# Designing a minibinder for a HepT-like domain-containing protein

The site on this bacterial HepT-like domain-containing protein posed a mixed chemical problem. Its largely helical surface set aliphatic and aromatic side chains beside acids and arginines, so a binder had to cover greasy patches without stranding charges. All structures and binding outcomes here were calculated, and none was measured.

Target sequence: MDNKLEAKIANEVSRIDKLLNDSGLLFEVCAAREPDFIEISAAALTLHSFYNGLENIILLIVKNIDGAVEQDSQWHKFLFEQAFKANAKRTALFRADLKEALESYLYFRHFVRHSYGSELDWDRLRPLVEKIREVWDATKADLNNFRQNN

Starting 76-residue binder: MSEEEKIHKKLMKQQAKRLIERIERKIEHADPKSKKKLRKIKKDIKKLAGKDPVEQAILLFKYLREIESIPVVDEN

Here is the predicted structure of the unmutated complex.
């Protein structure tokens, strides 16, 4: 993997790390008791930004190793699926057992896009907030293995 | 600016307005020292416009916690 691509991936990883570190207190408060609407909104945007950052990493790899990416209406799903597939040029980015968990954040991205306002649903956000550190740690570990082997 | 970013900025503007309204109600029942703190927070919230929406959301959360810690006189 060339040094320019590696540097861009490292930068996106750092942005996600910072995002989650900056949100640490928010997540602790949300876990301790039912969050206020302000807190739910902040959590929702954090979850959305988390997946966008991850998708940027997937896009960097697919575009620079596999080739051009068609940005049609289904390109978000296309990129997500490519992260779990090997091809002649590269291994899979992530192991299959992360797929269900990561897919939850993709689906939430679609929901947040269409459901902003006073009626964000904490029951929908809660499992995503509770799992995000574990999911990111596992995803980052798989990404590091990919970066070392490709 | 993407359509998603416009929506996020509009949501953050709405949240800032709600928090300012909460401050204004709390000011009515606050002692002079607490009023001064609340007015400073109100001014700082108004300065969030133009920042990245995720940054705004995190800062609004932090201001909410600060506002909640300021005592007021109960008026029942």
């Amino acid at each position: 993997m060339d040094n320019k691509l590696e540097a861009k991936i490292a930068n996106e990883v750092s942005r996600i790390d910072k995002l989650l570190n900056d949100s640490g207190l928010l997540f602790e408060v949300c876990a301790a008791r039912e969050p206020d609407f302000i807190e739910i909104s902040a959590a929702a945007l954090t979850l959305h930004s988390f997946y966008n950052g991850l998708e940027n990493i997937i896009l960097l790899i697919v575009k620079n190793i596999d080739g051009a990416v068609e940005q049609d209406s289904q390109w978000h799903k296309f990129l997500f699926e490519q992260a779990f597939k090997a091809n002649a040029k590269r291994t899979a980015l992530f192991r299959a057992d992360l797929k269900e968990a990561l897919e939850s954040y993709l689906y939430f991205r679609h929901f947040v896009r269409h459901s902003y306002g006073s009626e964000l649903d904490w029951d929908r956000l809660r499992p995503l907030v509770e799992k995000i550190r574990e999911v990111w740690d596992a995803t980052k570990a798989d990404l590091n293995n990919f970066r070392q082997n490709n | 600016m993407s359509e998603e970013e416009k929506i996020h900025k509009k949501l953050m503007k709405q949240q800032a307005k709600r928090l300012i309204e909460r401050i204004e109600r709390k000011i009515e029942h606050a002692d002079p020292k607490s009023k001064k703190k609340l007015r400073k927070i109100k001014k700082d919230i108004k300065k969030l416009a133009g920042k990245d929406p995720v940054e705004q959301a995190i800062l609004l959360f932090k201001y909410l916690r600060e506002i909640e810690s300021i005592p007021v006189v109960d008026e029942n």

The binder engaged the target through helices 1 and 3. Each mutant was built from, and compared with, the best design so far, called the incumbent. Swapped residues always belong to the binder.

## E4->Q and H8->L

In helix 1, E4 formed salt bridges with target R109 and R113, and H8 lay against target L45 and H48. With both swaps, the complex was predicted to form far less readily. No reliable pose emerged. Losing the acid or the imidazole could have been responsible.

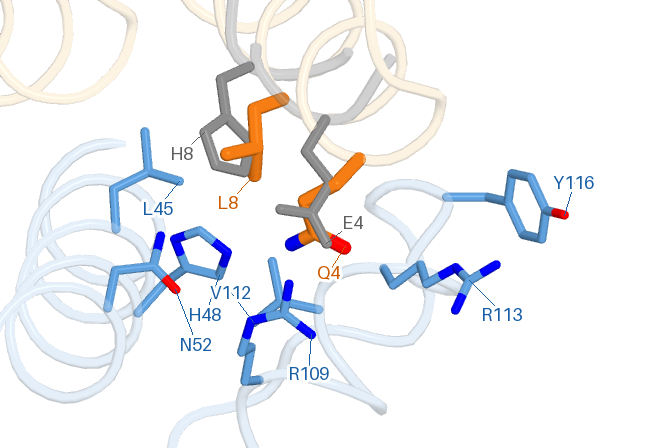
E4->Q and H8->L near target L45, H48, R109 and R113, with old side chains gray, new ones orange and target residues blue. Each close-up shows one of several predicted models, with close polar atoms joined by dashes; a bond that most other predictions lack is treated as absent in the text.

## R18->K and E68->Y

R18 in helix 1 rested on target F37, while E68 in helix 3 had no stable partner. The mutant was predicted to bind more loosely than the incumbent. Its placement was uncertain, leaving no contacts to implicate either swap.

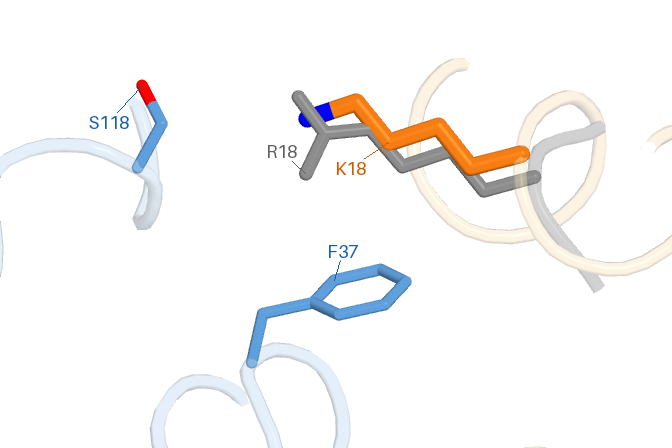
R18->K near target F37 and S118.

## Q15->F

Q15 in helix 1 fitted against target F37, I38 and S41, hydrogen bonding to the serine. The computed effect on binding was negative, and the pose was unresolved. Phenylalanine may have been too bulky, and it could not replace the amide's polar contact.

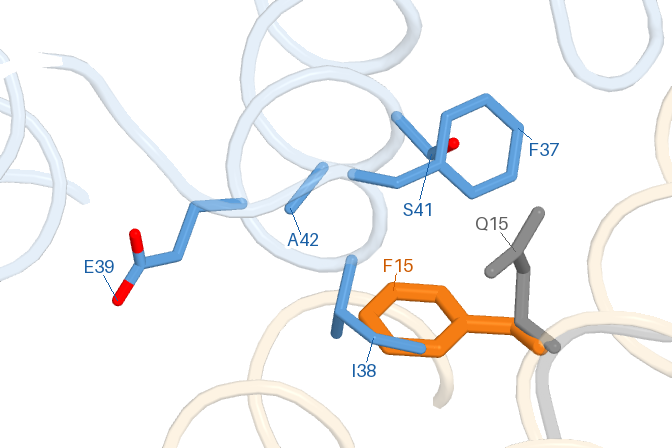
Q15->F laid onto the earlier pose, near target F37, I38 and S41.

## H8->L and L64->I

H8 touched target L45 and H48, and L64 in helix 3 touched target D36, I38 and E39. After these swaps, the modelled complex formed much less readily and had no dependable geometry. H8->L had now featured in two large losses, which suggested that the histidine mattered, although it was never changed alone.

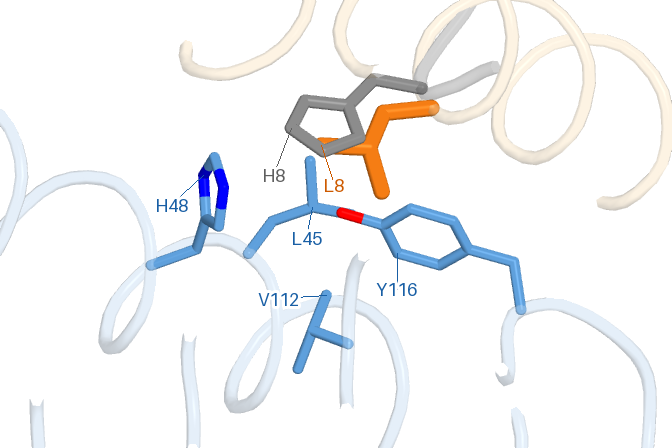
H8->L laid onto the earlier pose, near target L45 and H48.

## E4->D

E4 paired with target R109 and R113. This mutant was predicted to bind more tightly and became the incumbent. D4 kept the salt bridge to R113 and now lay against target H48, hydrogen bonding to it, while binder V54 drew away from target L45. The shorter side chain probably placed its carboxylate better between histidine and arginine.

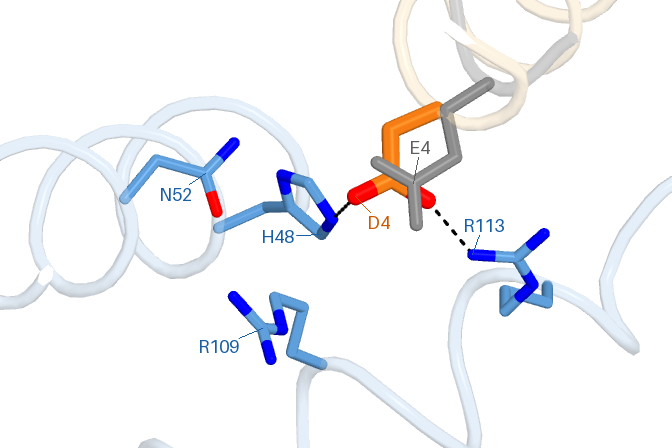
E4->D near target H48, R109 and R113.

## I7->V and Q14->H

In the new incumbent, I7 of helix 1 leaned on target R113, and Q14 had no lasting contact. The pair computed as unfavorable for binding. V7 met target Y116 instead, H14 found no partner, and binder R22 lost contact with target F37. Neither swap could be singled out.

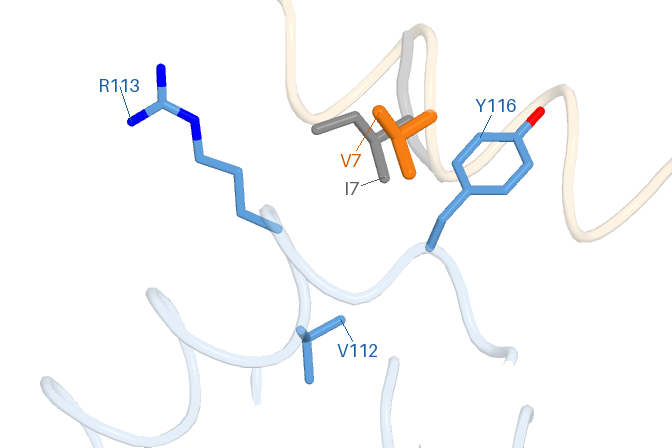
I7->V near target V112, R113 and Y116.

## K10->R

K10 in helix 1 only grazed target Y116. With arginine there, the complex was expected to form less readily. R10 also just brushed Y116, and binder Q15 came off target I38. The local contacts offered no clear explanation.

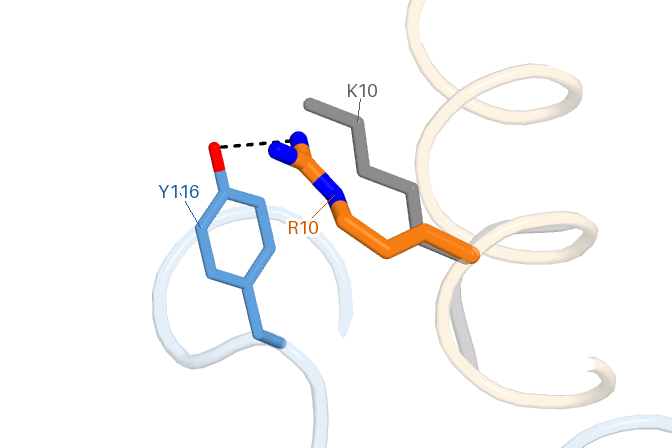
K10->R near target Y116.

## I7->A and R18->N

I7 sat against target R113, and R18 against target F37. The mutant was predicted to bind far more tightly and became the incumbent, retaining D4. A7 only skimmed target R113 and Y116, and N18 scarcely reached target I38. Trimming these side chains may have let helix 1 settle better, and R18->N also removed a positive charge. Their separate contributions were unknown.

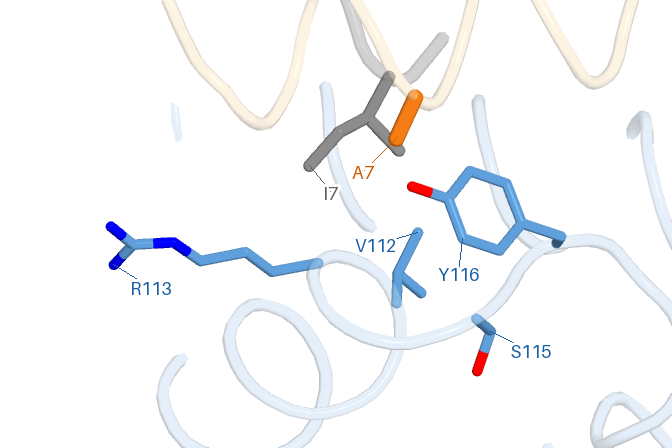
I7->A near target R113 and Y116.

## V54->D

V54 in helix 3 lightly touched target L19, L45 and S49. The computed effect was strongly negative for binding. D54 formed a salt bridge with target R15 and a hydrogen bond with target S49, but the pose shifted, parting binder D4 from target H48 and binder M12 from target L45. Satisfying a carboxylate beside leucines apparently came at the cost of better contacts.

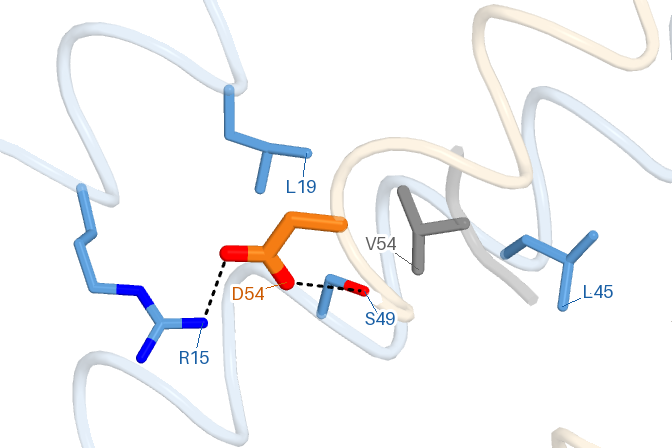
V54->D near target R15, L19, L45 and S49.

## K10->R and L11->I

K10 now rested on target Y116, and its neighbor L11 brushed target S41, L45, Y116, G117 and L120. Upon these swaps, the complex was predicted to form less readily. R10 kept Y116 and hydrogen bonded to the backbone of target S115, I11 met G117, and binder H8 gained a hydrogen bond to target H48. These gains did not explain the loss, though K10->R had already fared poorly alone.

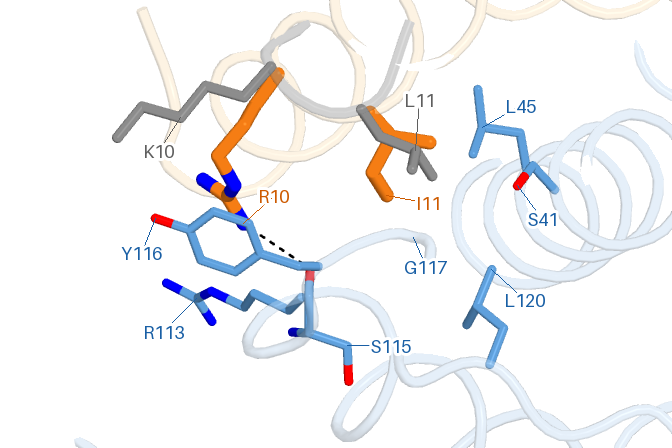
L11->I and K10->R near target S115, Y116 and G117.

## K36->R and E75->D

Neither K36 in helix 2 nor E75 in the terminal loop had a persistent target contact. Predicted binding was on par with the incumbent, which stayed in place. The new residues also made no steady contacts, consistent with charge-preserving swaps away from the interface.

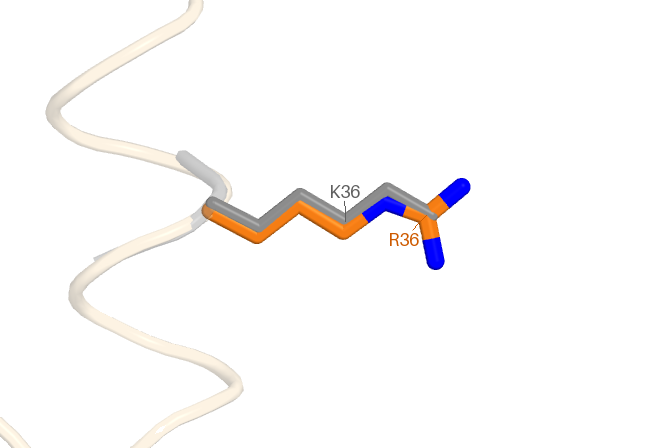
K36->R, with no target residue close enough to be drawn.

## M12->L and N18->K

M12 in helix 1 lay on target L45, and N18 was at the fringe of target I38. The pair computed as highly unfavorable for binding. L12 kept L45, K18 reached target F37, and binder L11 settled against target F37, L45 and L120. However, binder Q15 lost I38 and binder L64 lost target D36. A long cation at 18 or a branched residue at 12 may have disturbed the fit.

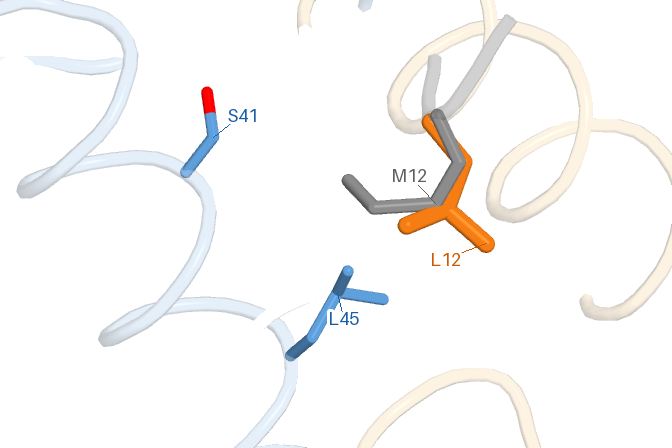
M12->L near target S41 and L45.

## L11->A and F61->Y

L11 made only glancing contacts, whereas F61 in helix 3 nestled against target L25, L26, V29 and E39. With both swapped, the modelled complex formed less readily. The binder took a different pose, with Y61 against target V112, Y116, G117 and L120 and hydrogen bonded to target S115. A11 just reached target A42. The added hydroxyl may have suited the original greasy patch poorly, although L11->A could also have contributed.

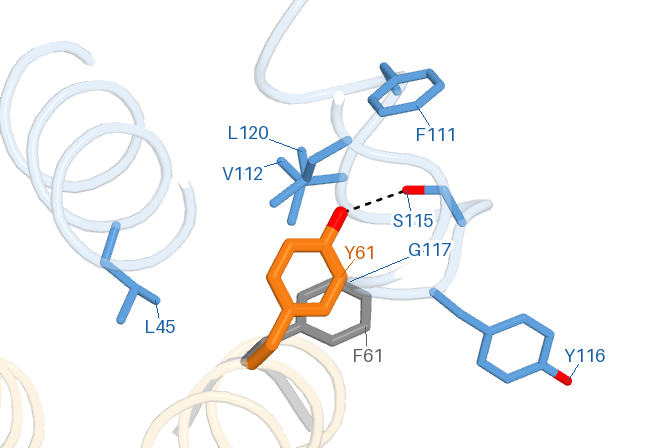
F61->Y near target V112, S115, Y116 and L120, with the old binder laid onto the new pose.

## A57->K and F61->R

A57 in helix 3 faced target A42, a turn from where F61 covered target L25, L26 and V29. The mutant was predicted to bind much more loosely, and no trustworthy pose was found. Long, charged side chains probably fitted badly where a methyl group and a phenyl ring had met nonpolar surface.

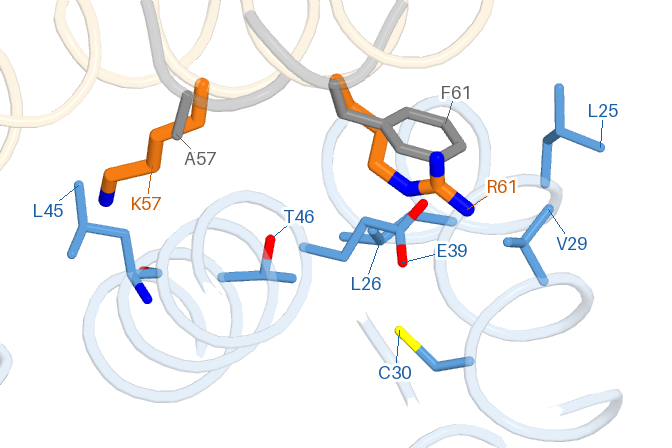
F61->R and A57->K laid onto the earlier pose, near target L25, L26, V29 and E39.

## Q14->H and N18->R

Q14 skimmed target Y116, and N18 skimmed target I38. The computed outcome was sharply negative for binding. H14 grazed target G117 and R18 returned to target F37. Binder R65 picked up target L25, but binder D4 lost its salt bridge to target R109, which the incumbent had. This echoed the result with K18 and hinted that a long cation was unwelcome there, though Q14->H had also appeared in an earlier loss.

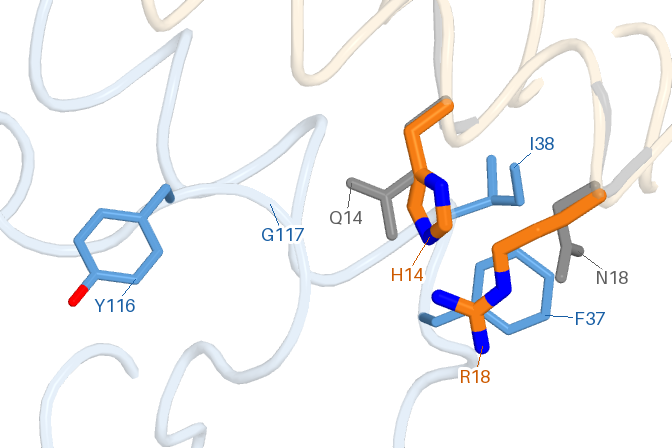
N18->R and Q14->H near target F37, I38, Y116 and G117.

## K10->D and L11->E

K10 lay against target Y116, and L11 loosely bordered target S41, L45 and L120. With the two acids, the complex was expected to form less readily. D10 lost steady contact, while E11 took up Y116 and hydrogen bonded to S41. Binder H8 again bonded to target H48. These gains may not have repaid losing the lysine's contact and placing a charge near leucines.

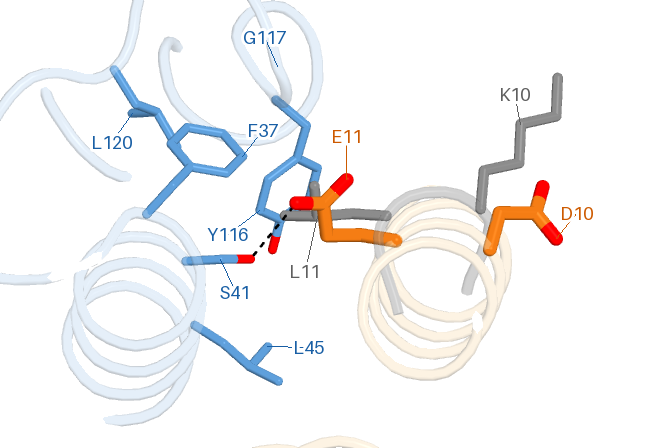
L11->E and K10->D near target S41, L45, Y116 and L120.

## Q14->E

Q14 had only a marginal contact with target Y116. Predicted binding was about level with the incumbent, so the swap was not kept. E14 had no stable partner, and binder L11 moved onto Y116. This peripheral position seemed to tolerate an acid.

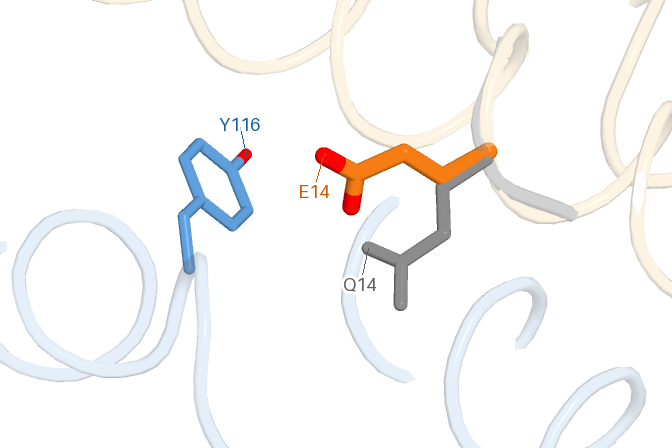
Q14->E near target Y116.

## Q15->G

Q15 packed against target F37, I38 and S41. The swap computed as unfavorable for binding. G15 hardly reached F37 and I38. Binder A7 closed on target R113 as binder D4 eased off it, binder N18 met I38, and binder H8 bonded to target H48. Glycine probably left a gap and destabilized the helix. Together with Q15->F, this pointed to a need for a medium-sized side chain.

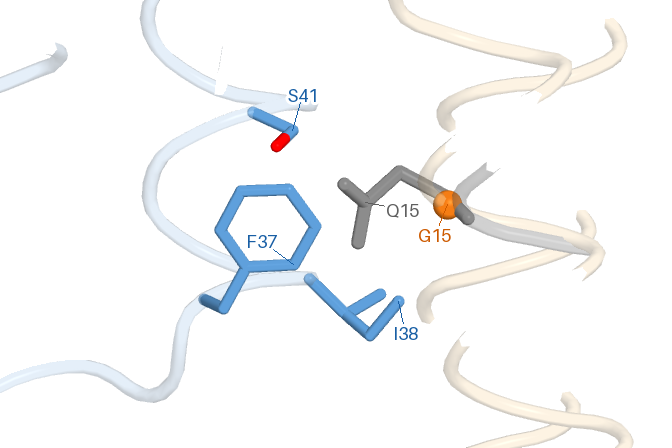
Q15->G near target F37, I38 and S41.

## The final design

The best design carried E4->D, I7->A and R18->N. It was predicted to bind far better than the start, with a confidently modelled interface.

Final sequence: MSEDEKAHKKLMKQQAKNLIERIERKIEHADPKSKKKLRKIKKDIKKLAGKDPVEQAILLFKYLREIESIPVVDEN

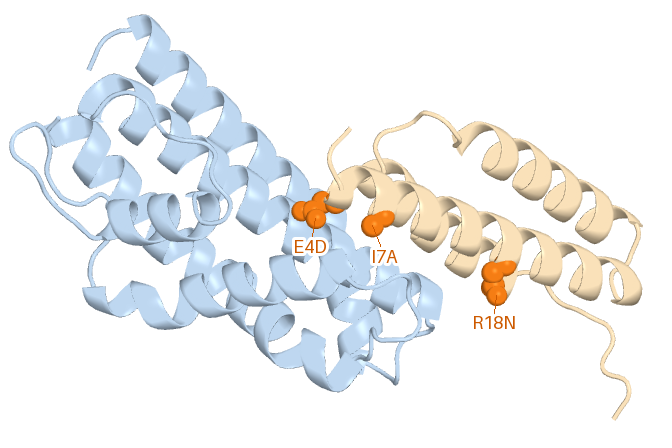
The final complex, with the target pale blue, the binder pale orange and the side chains that differ from the start as orange spheres.

## What this target wants from a binder

On helix 1, the predictions favored a short acid at 4, where aspartate reached target H48, R109 and R113. They supported keeping H8 against target L45 and H48, K10 on target Y116, and a medium-sized glutamine at 15 against target F37, I38 and S41. Small, uncharged residues at 7 and 18 gave the largest predicted gain, but only as a pair. Binder M12 on target L45, L19 on target I38 and the salt bridge from R22 to target D36 completed this side, though none was varied alone.

On helix 3, the predictions favored a largely nonpolar face: uncharged V54, small A57 against target A42, F61 on target L25, L26 and V29, and L64 beside target I38. The evidence at 57, 61 and 64 came only from paired swaps. Binder I58 and R65 added contacts with target S23 and V29, respectively, while binder E68 remained near the like charges of target D36 and E39.

The predictions argued against charges on that nonpolar face, arginine at 10, glycine or phenylalanine at 15 and, less certainly, leucine at 8 or long cations at 18. Extra hydrogen bonds and salt bridges were no guarantee of improvement, and predicted binding fell in both mutants that moved the binder into another pose.